The binder covers a mostly helical surface of a DUF1844 domain-containing protein from a Planctomycetota bacterium, where nonpolar side chains lie among charged ones and beside a loop. Nothing here is measured: the structures and all effects on binding are a model's predictions.

Target sequence: MAASDPGMPDPADAQPRTMTFLTFLRGLANEALIQFGSIPHPLTGERSVNLPYAAATVEILGILLDKSEGRRTPEEDEYLRTVVKSLGERLAKARAESAGTP

Starting minibinder, 93 residues: GLADRVERMLAAEPGLPIYSQDLVVLVDDHLSDRGDDTATARVEAIATALSAAARYAERNGVPFDRRMAVRVFIDVNRDNPDVVDELRRRFLN

This is the structural model for those sequences.
Amino acid sequence: MAASDPGMPDPADAQPRTMTFLTFLRGLANEALIQFGSIPHPLTGERSVNLPYAAATVEILGILLDKSEGRRTPEEDEYLRTVVKSLGERLAKARAESAGTP
Amino acid sequence: GLADRVERMLAAEPGLPIYSQDLVVLVDDHLSDRGDDTATARVEAIATALSAAARYAERNGVPFDRRMAVRVFIDVNRDNPDVVDELRRRFLN
Repeated sequence: MAASDPGMPDPADAQPRTMTFLTFLRGLANEALIQFGSIPHPLTGERSVNLPYAAATVEILGILLDKSEGRRTPEEDEYLRTVVKSLGERLAKARAESAGTP
Repeated sequence: GLADRVERMLAAEPGLPIYSQDLVVLVDDHLSDRGDDTATARVEAIATALSAAARYAERNGVPFDRRMAVRVFIDVNRDNPDVVDELRRRFLN
């Protein structure tokens, strides 16, 4: 990478880590897992289920899948398709379990 | 397969920490694609993902807390005692 690129930036030009589309998608997927109760909340350590917010987050990921069509790197495409499918399946399972729980 | 998917995903943004949540979603997707989500298949997929992450971490000098990742997988699978028992046996004994 660095040696073959013309006009390579100096090491001193290293930027603080910035948000990428992939990192943004990871954040949404993590938020959904917290909202499903699959992992504990990172600030409180408590586990809770918030299916309306989980469903909204999965819907947002689906909207992003649609609206970013043709504009994703192969890695972004694979990740986004993966999380929409996997989290959609988790949402369906969580809804079924919630319907059976008082 | 899954090991290659894990390494490609981790390599997509080099220098970032290894997020156990990425391993969770990749394992789930792998098992869904196969149509085989038995406890045995799930534990084998988890083992594969953990091993790929560990190899990537060693090769690239990235920290990876395997025991924490195992505990995340236990948390995510806590409603499946066969998976939990096998993860404890294989990775915490």

Each candidate is made from the baseline, the best design so far, and compared with it.

The first candidate, A11G, trims a helix 1 alanine that has no steady contact with the target. The calculation favors it, and it becomes the baseline. Gly11 makes no steady contact either, but binder Gln21 now hydrogen-bonds to the backbone of target Arg26, and binder Val25 rests against target Ser86. Any benefit is presumably indirect.

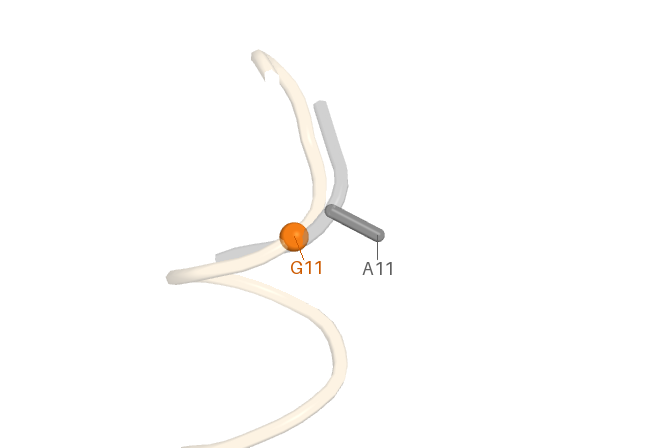
A11G, with no target residue near enough to draw; close-ups show old side chains in gray, new ones in orange and target residues in blue. These views use one predicted model apiece and draw its polar contacts as dashes; the text goes by what most predictions agree on, which may be fewer bonds.

R5K replaces a helix 1 arginine that forms a salt bridge with target Glu78. This substitution is disfavored. Lys5 touches Glu78 without forming the bridge, which suggests that arginine's reach and broad guanidinium group matter beyond its charge.

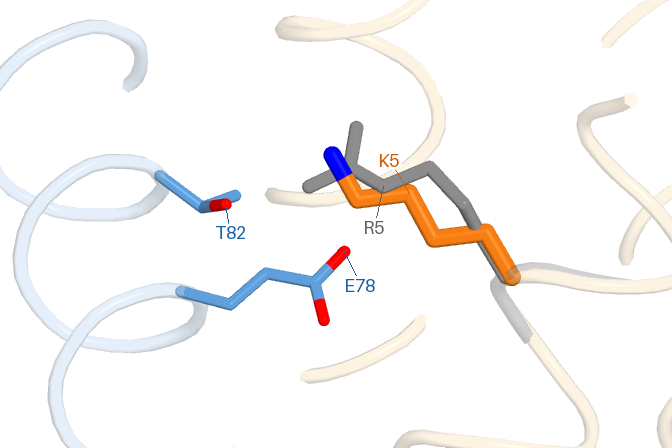
R5K beside target Glu78 and Thr82, with the old binder laid onto the new pose.

E13Y alters a loop glutamate that hydrogen-bonds to target Thr20 and Thr23, touches Leu22 and pairs with Arg26. The calculation strongly disfavors it. The variant cannot be placed reliably on the target, possibly because a bulky, neutral ring cannot replace the carboxylate's polar interactions.

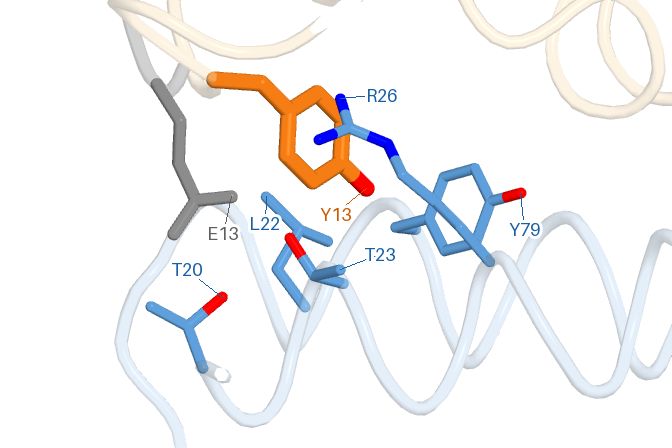
E13Y laid onto the earlier pose, near target Thr20, Leu22, Thr23 and Arg26.

In helix 2, S32N changes a serine hydrogen-bonded to target Glu89. The candidate is strongly disfavored. Asn32 merely rests against Glu89, and binder Val25 and Asp28 lose interactions with target Ser86, so the larger amide may disturb how the helix sits.

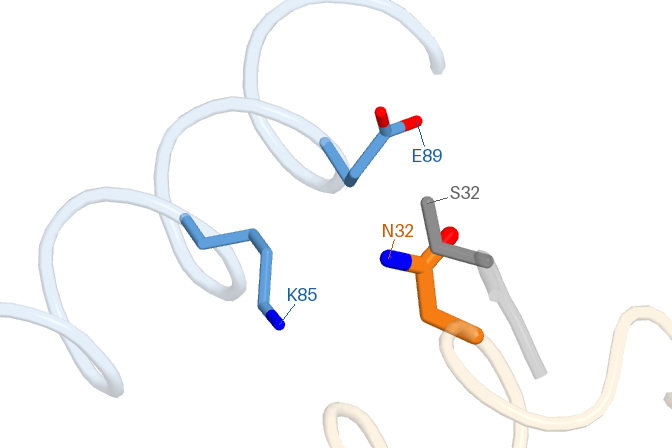
S32N with target Lys85 and Glu89.

D75F puts a ring in place of the helix 4 aspartate that pairs with target Arg47. It is heavily disfavored by the calculation, and no dependable bound arrangement emerges. Loss of the charge pair is a plausible cause.

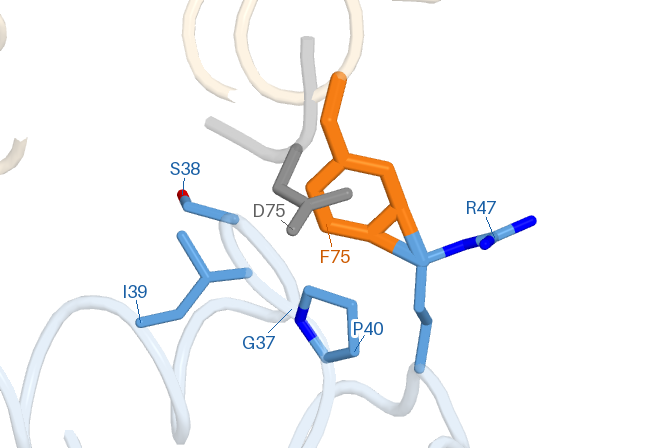
D75F near target Ser38, Ile39, Pro40 and Arg47.

R8K/D28P/D75Q changes binder residues that form salt bridges with target Glu78, Arg90 and Arg47, respectively; Asp28 also hydrogen-bonds to target Ser86. The combination is strongly disfavored, and its placement is uncertain. Proline could distort helix 2 and both acids are gone, but these effects cannot be separated.

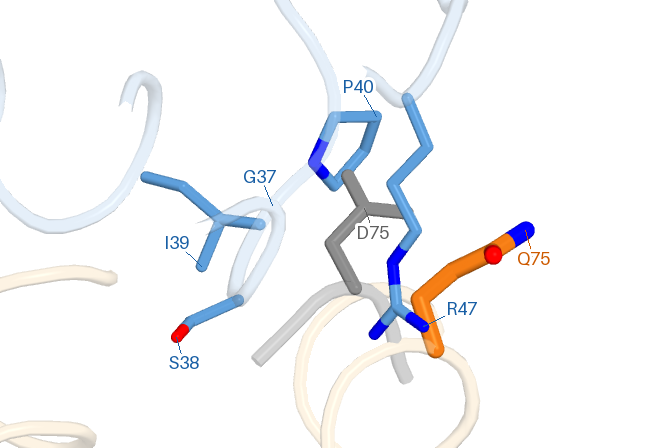
D75Q near target Ser38, Ile39, Pro40 and Arg47.

Q21W/D75N/V76L alters the same aspartate along with Gln21, which contacts target Arg26, Ala29 and Asn30, and Val76, which contacts target Leu33 and Arg90. The calculation disfavors it by a wide margin and finds no trustworthy complex. Crowding by tryptophan or the missing charge at position 75 could contribute.

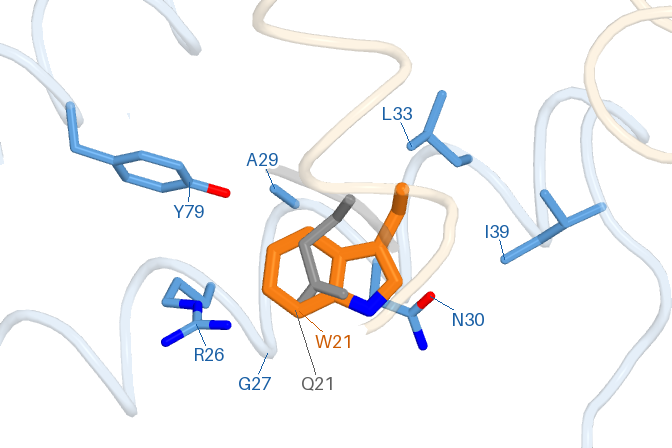
Q21W among target Arg26, Ala29, Asn30 and Leu33.

V25F enlarges a helix 2 valine lying against target Thr82, Val83, Ser86 and Leu87. It is strongly favored and is carried forward. Phe25 keeps the contacts with Val83, Ser86 and Leu87 and reaches across to target Ala29 and Leu33. The ring probably fills nonpolar space between the target's helices that valine leaves open, outweighing hydrogen bonds lost by binder Glu13 and Gln21.

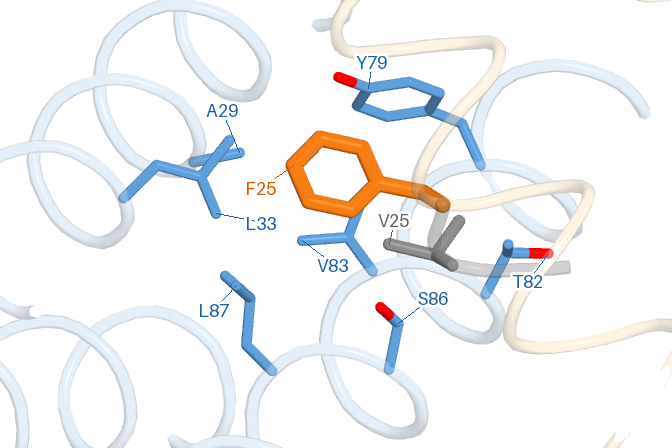
V25F among target Ala29, Leu33, Val83, Ser86 and Leu87.

R5L/M9R/V76S replaces Arg5, bonded to target Glu78 and Thr82; Met9, against target Glu78 and Tyr79; and Val76, now against target Ser38 and Arg90. The calculation strongly disfavors the set. Arg9 takes up a salt bridge with Glu78, which Leu5 only grazes, and Ser76 keeps just a backbone hydrogen bond to Arg90. The new bridge apparently cannot offset the combined losses.

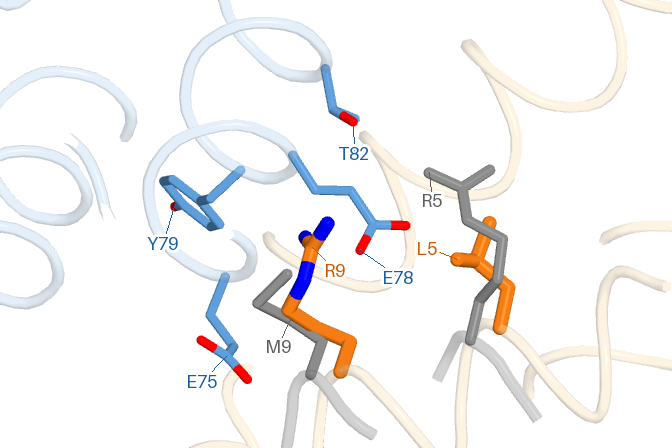
M9R and R5L with target Glu75, Glu78, Tyr79 and Thr82.

Y19Q exchanges a loop tyrosine that leans on target Arg26. The change is disfavored. Gln19 hardly reaches the arginine, suggesting that the broad aromatic ring supports that side chain better than a flexible amide does.

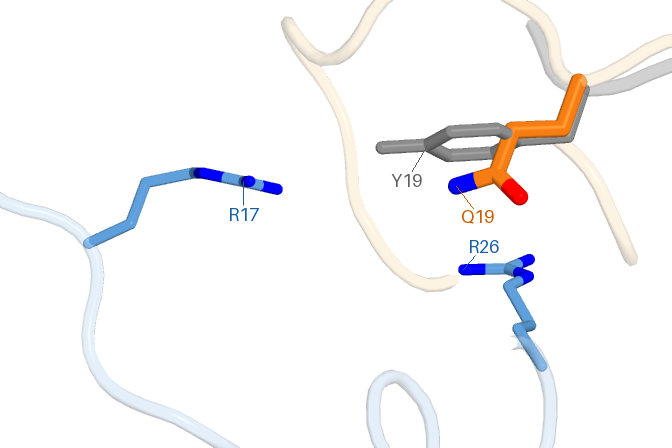
Y19Q with target Arg17 and Arg26.

Y19Q/F25L/V76Y combines that substitution with changes to Phe25, between the target's helices, and Val76, beside target Ser38 and Arg90. The calculation disfavors this candidate. Tyr76 touches Ser38 and hydrogen-bonds to Arg90, but Gln19 has no steady partner and Leu25 retains only target Leu33 and Leu87. Losing the rings at 19 and 25 may cost more than Tyr76 returns.

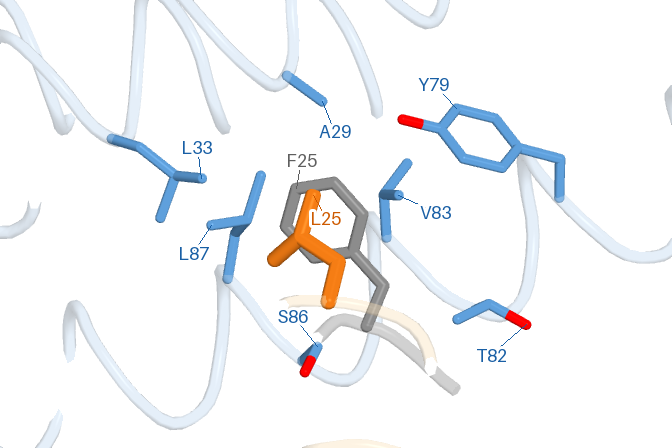
F25L among target Ala29, Leu33, Val83, Ser86 and Leu87.

In L16Q/S20P/L26F, the original Leu16 brushes target Arg17, Thr23 and Arg26, Ser20 has no steady contact, and Leu26 just reaches target Thr82. The candidate is favored, and all three substitutions enter the baseline. Gln16 and Pro20 make no lasting target contact, whereas Phe26 lies against target Glu78, Tyr79 and Thr82. That added packing is the most visible explanation, although proline near the start of helix 2 could also help and no substitution is tested alone.

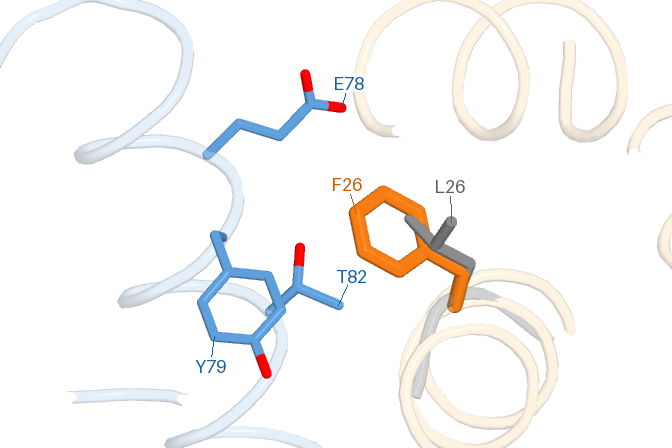
L26F with target Glu78, Tyr79 and Thr82.

R5L/Q21M/F25E changes Arg5, the partner of target Glu78 and Thr82; Gln21, now against target Asn30 and Leu33; and Phe25 in its largely nonpolar pocket. It is strongly disfavored, with no reliable docking geometry. Burying a carboxylate at position 25 is probably costly, though the other substitutions may share the blame.

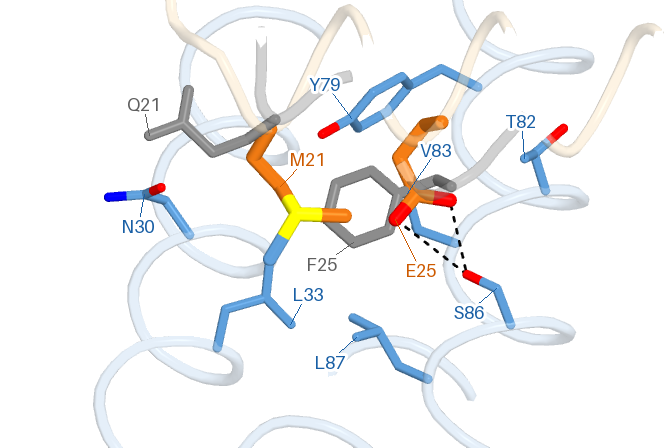
F25E and Q21M near target Asn30, Leu33, Val83 and Leu87.

A12L enlarges a helix 1 alanine that touches target Glu75. The calculation strongly disfavors it. Leu12 keeps that contact and adds target Leu22, so the contacts do not explain the result.

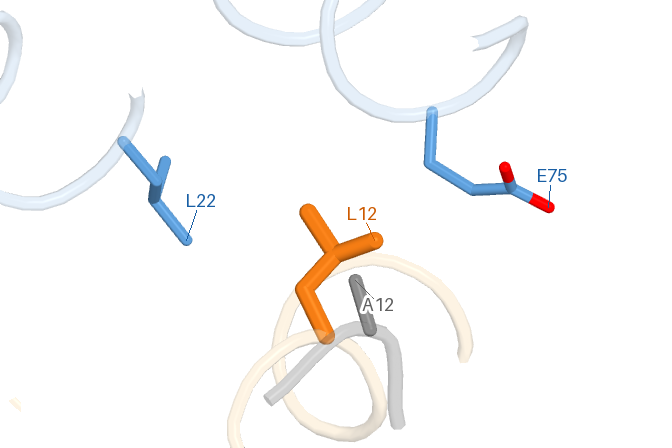
A12L with target Leu22 and Glu75.

R5Y/R8W/E13R replaces both arginines paired with target Glu78 and the glutamate paired with target Arg26. This set is heavily disfavored. Tyr5 hydrogen-bonds to target Glu78 and Thr82, Trp8 meets Pro74 and Glu78, and Arg13 touches Leu22, but none forms a salt bridge. The new contacts seem a poor exchange for complementary charges.

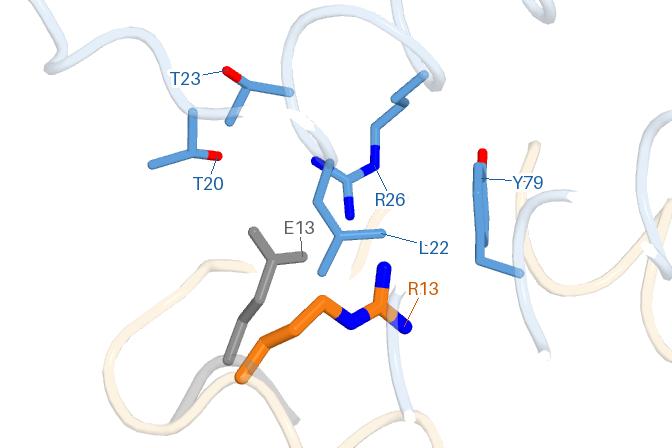
E13R near target Thr20, Leu22, Thr23 and Arg26.

A12P/F25L/F26L alters the alanine beside target Glu75 and both helix 2 phenylalanines, which cover the target from Ala29 and Leu33 across to Tyr79 and Leu87. The calculation disfavors it by a large margin. Pro12 touches target Leu22 and Glu75, Leu25 no longer reaches target Ala29, and Leu26 only skims target Thr82. Reduced packing and a proline in helix 1 are both plausible causes.

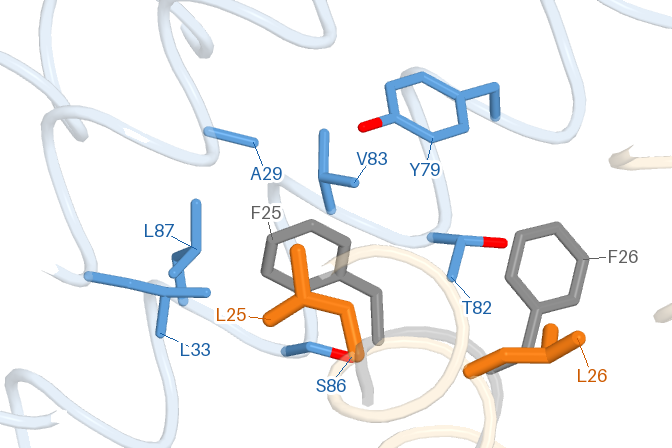
F25L and F26L among target Ala29, Leu33, Tyr79, Thr82 and Leu87.

R8I replaces one of the arginines bridging to target Glu78. It is neither favored nor disfavored, and the baseline stays. Ile8 has no steady target contact, so this bridge appears dispensable, perhaps because binder Arg5 also pairs with Glu78.

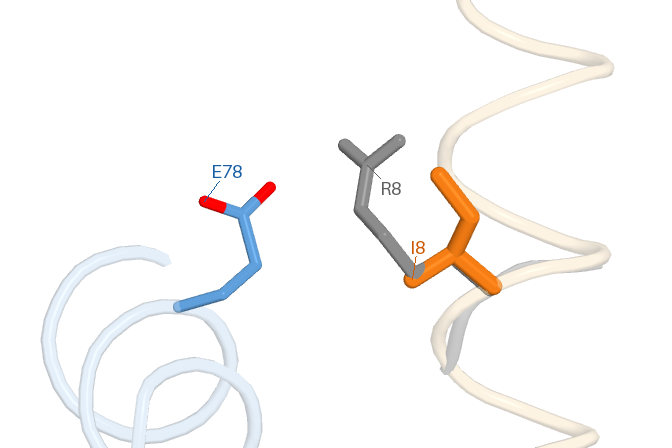
R8I with target Glu78.

The best design overall is A11G/L16Q/S20P/V25F/L26F, which the calculation strongly favors over the start and whose interface is predicted with confidence.

Its sequence: GLADRVERMLGAEPGQPIYPQDLVFFVDDHLSDRGDDTATARVEAIATALSAAARYAERNGVPFDRRMAVRVFIDVNRDNPDVVDELRRRFLN

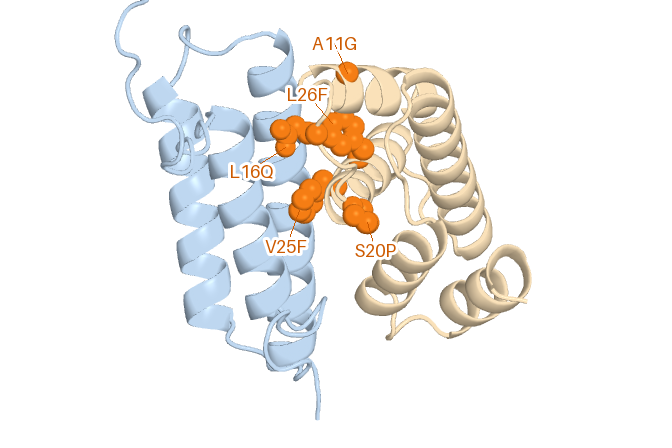
The final complex, with the target in pale blue, the binder in pale orange and side chains that differ from the start as orange spheres.

Against this target, the predictions favor an aromatic center on binder helix 2. The clearest case is Phe25, which spans target Ala29, Leu33, Val83 and Leu87. Phe26 extends the packing over target Tyr79 and Thr82, though its support comes only from combined substitutions. Around this center, the predictions favor arginine at binder position 5 for target Glu78, glutamate at 13 and tyrosine at 19 for target Arg26, a small hydroxyl side chain at 32 for target Glu89, and aspartate at 75 for target Arg47. Binder aspartates at 22, 28, 29 and 33 add modelled salt bridges to target Arg26, Arg90 and Lys85, but none is tested alone.

The predictions argue against swapping the acids at binder positions 13 or 75 for aromatic rings, enlarging Ala12 or Ser32, or treating lysine as equivalent to Arg5. Combinations that shrink the central rings or put a charge at position 25 are also disfavored. Arg8, by contrast, can give way to isoleucine with little predicted effect, so not every salt bridge in the model carries the same weight.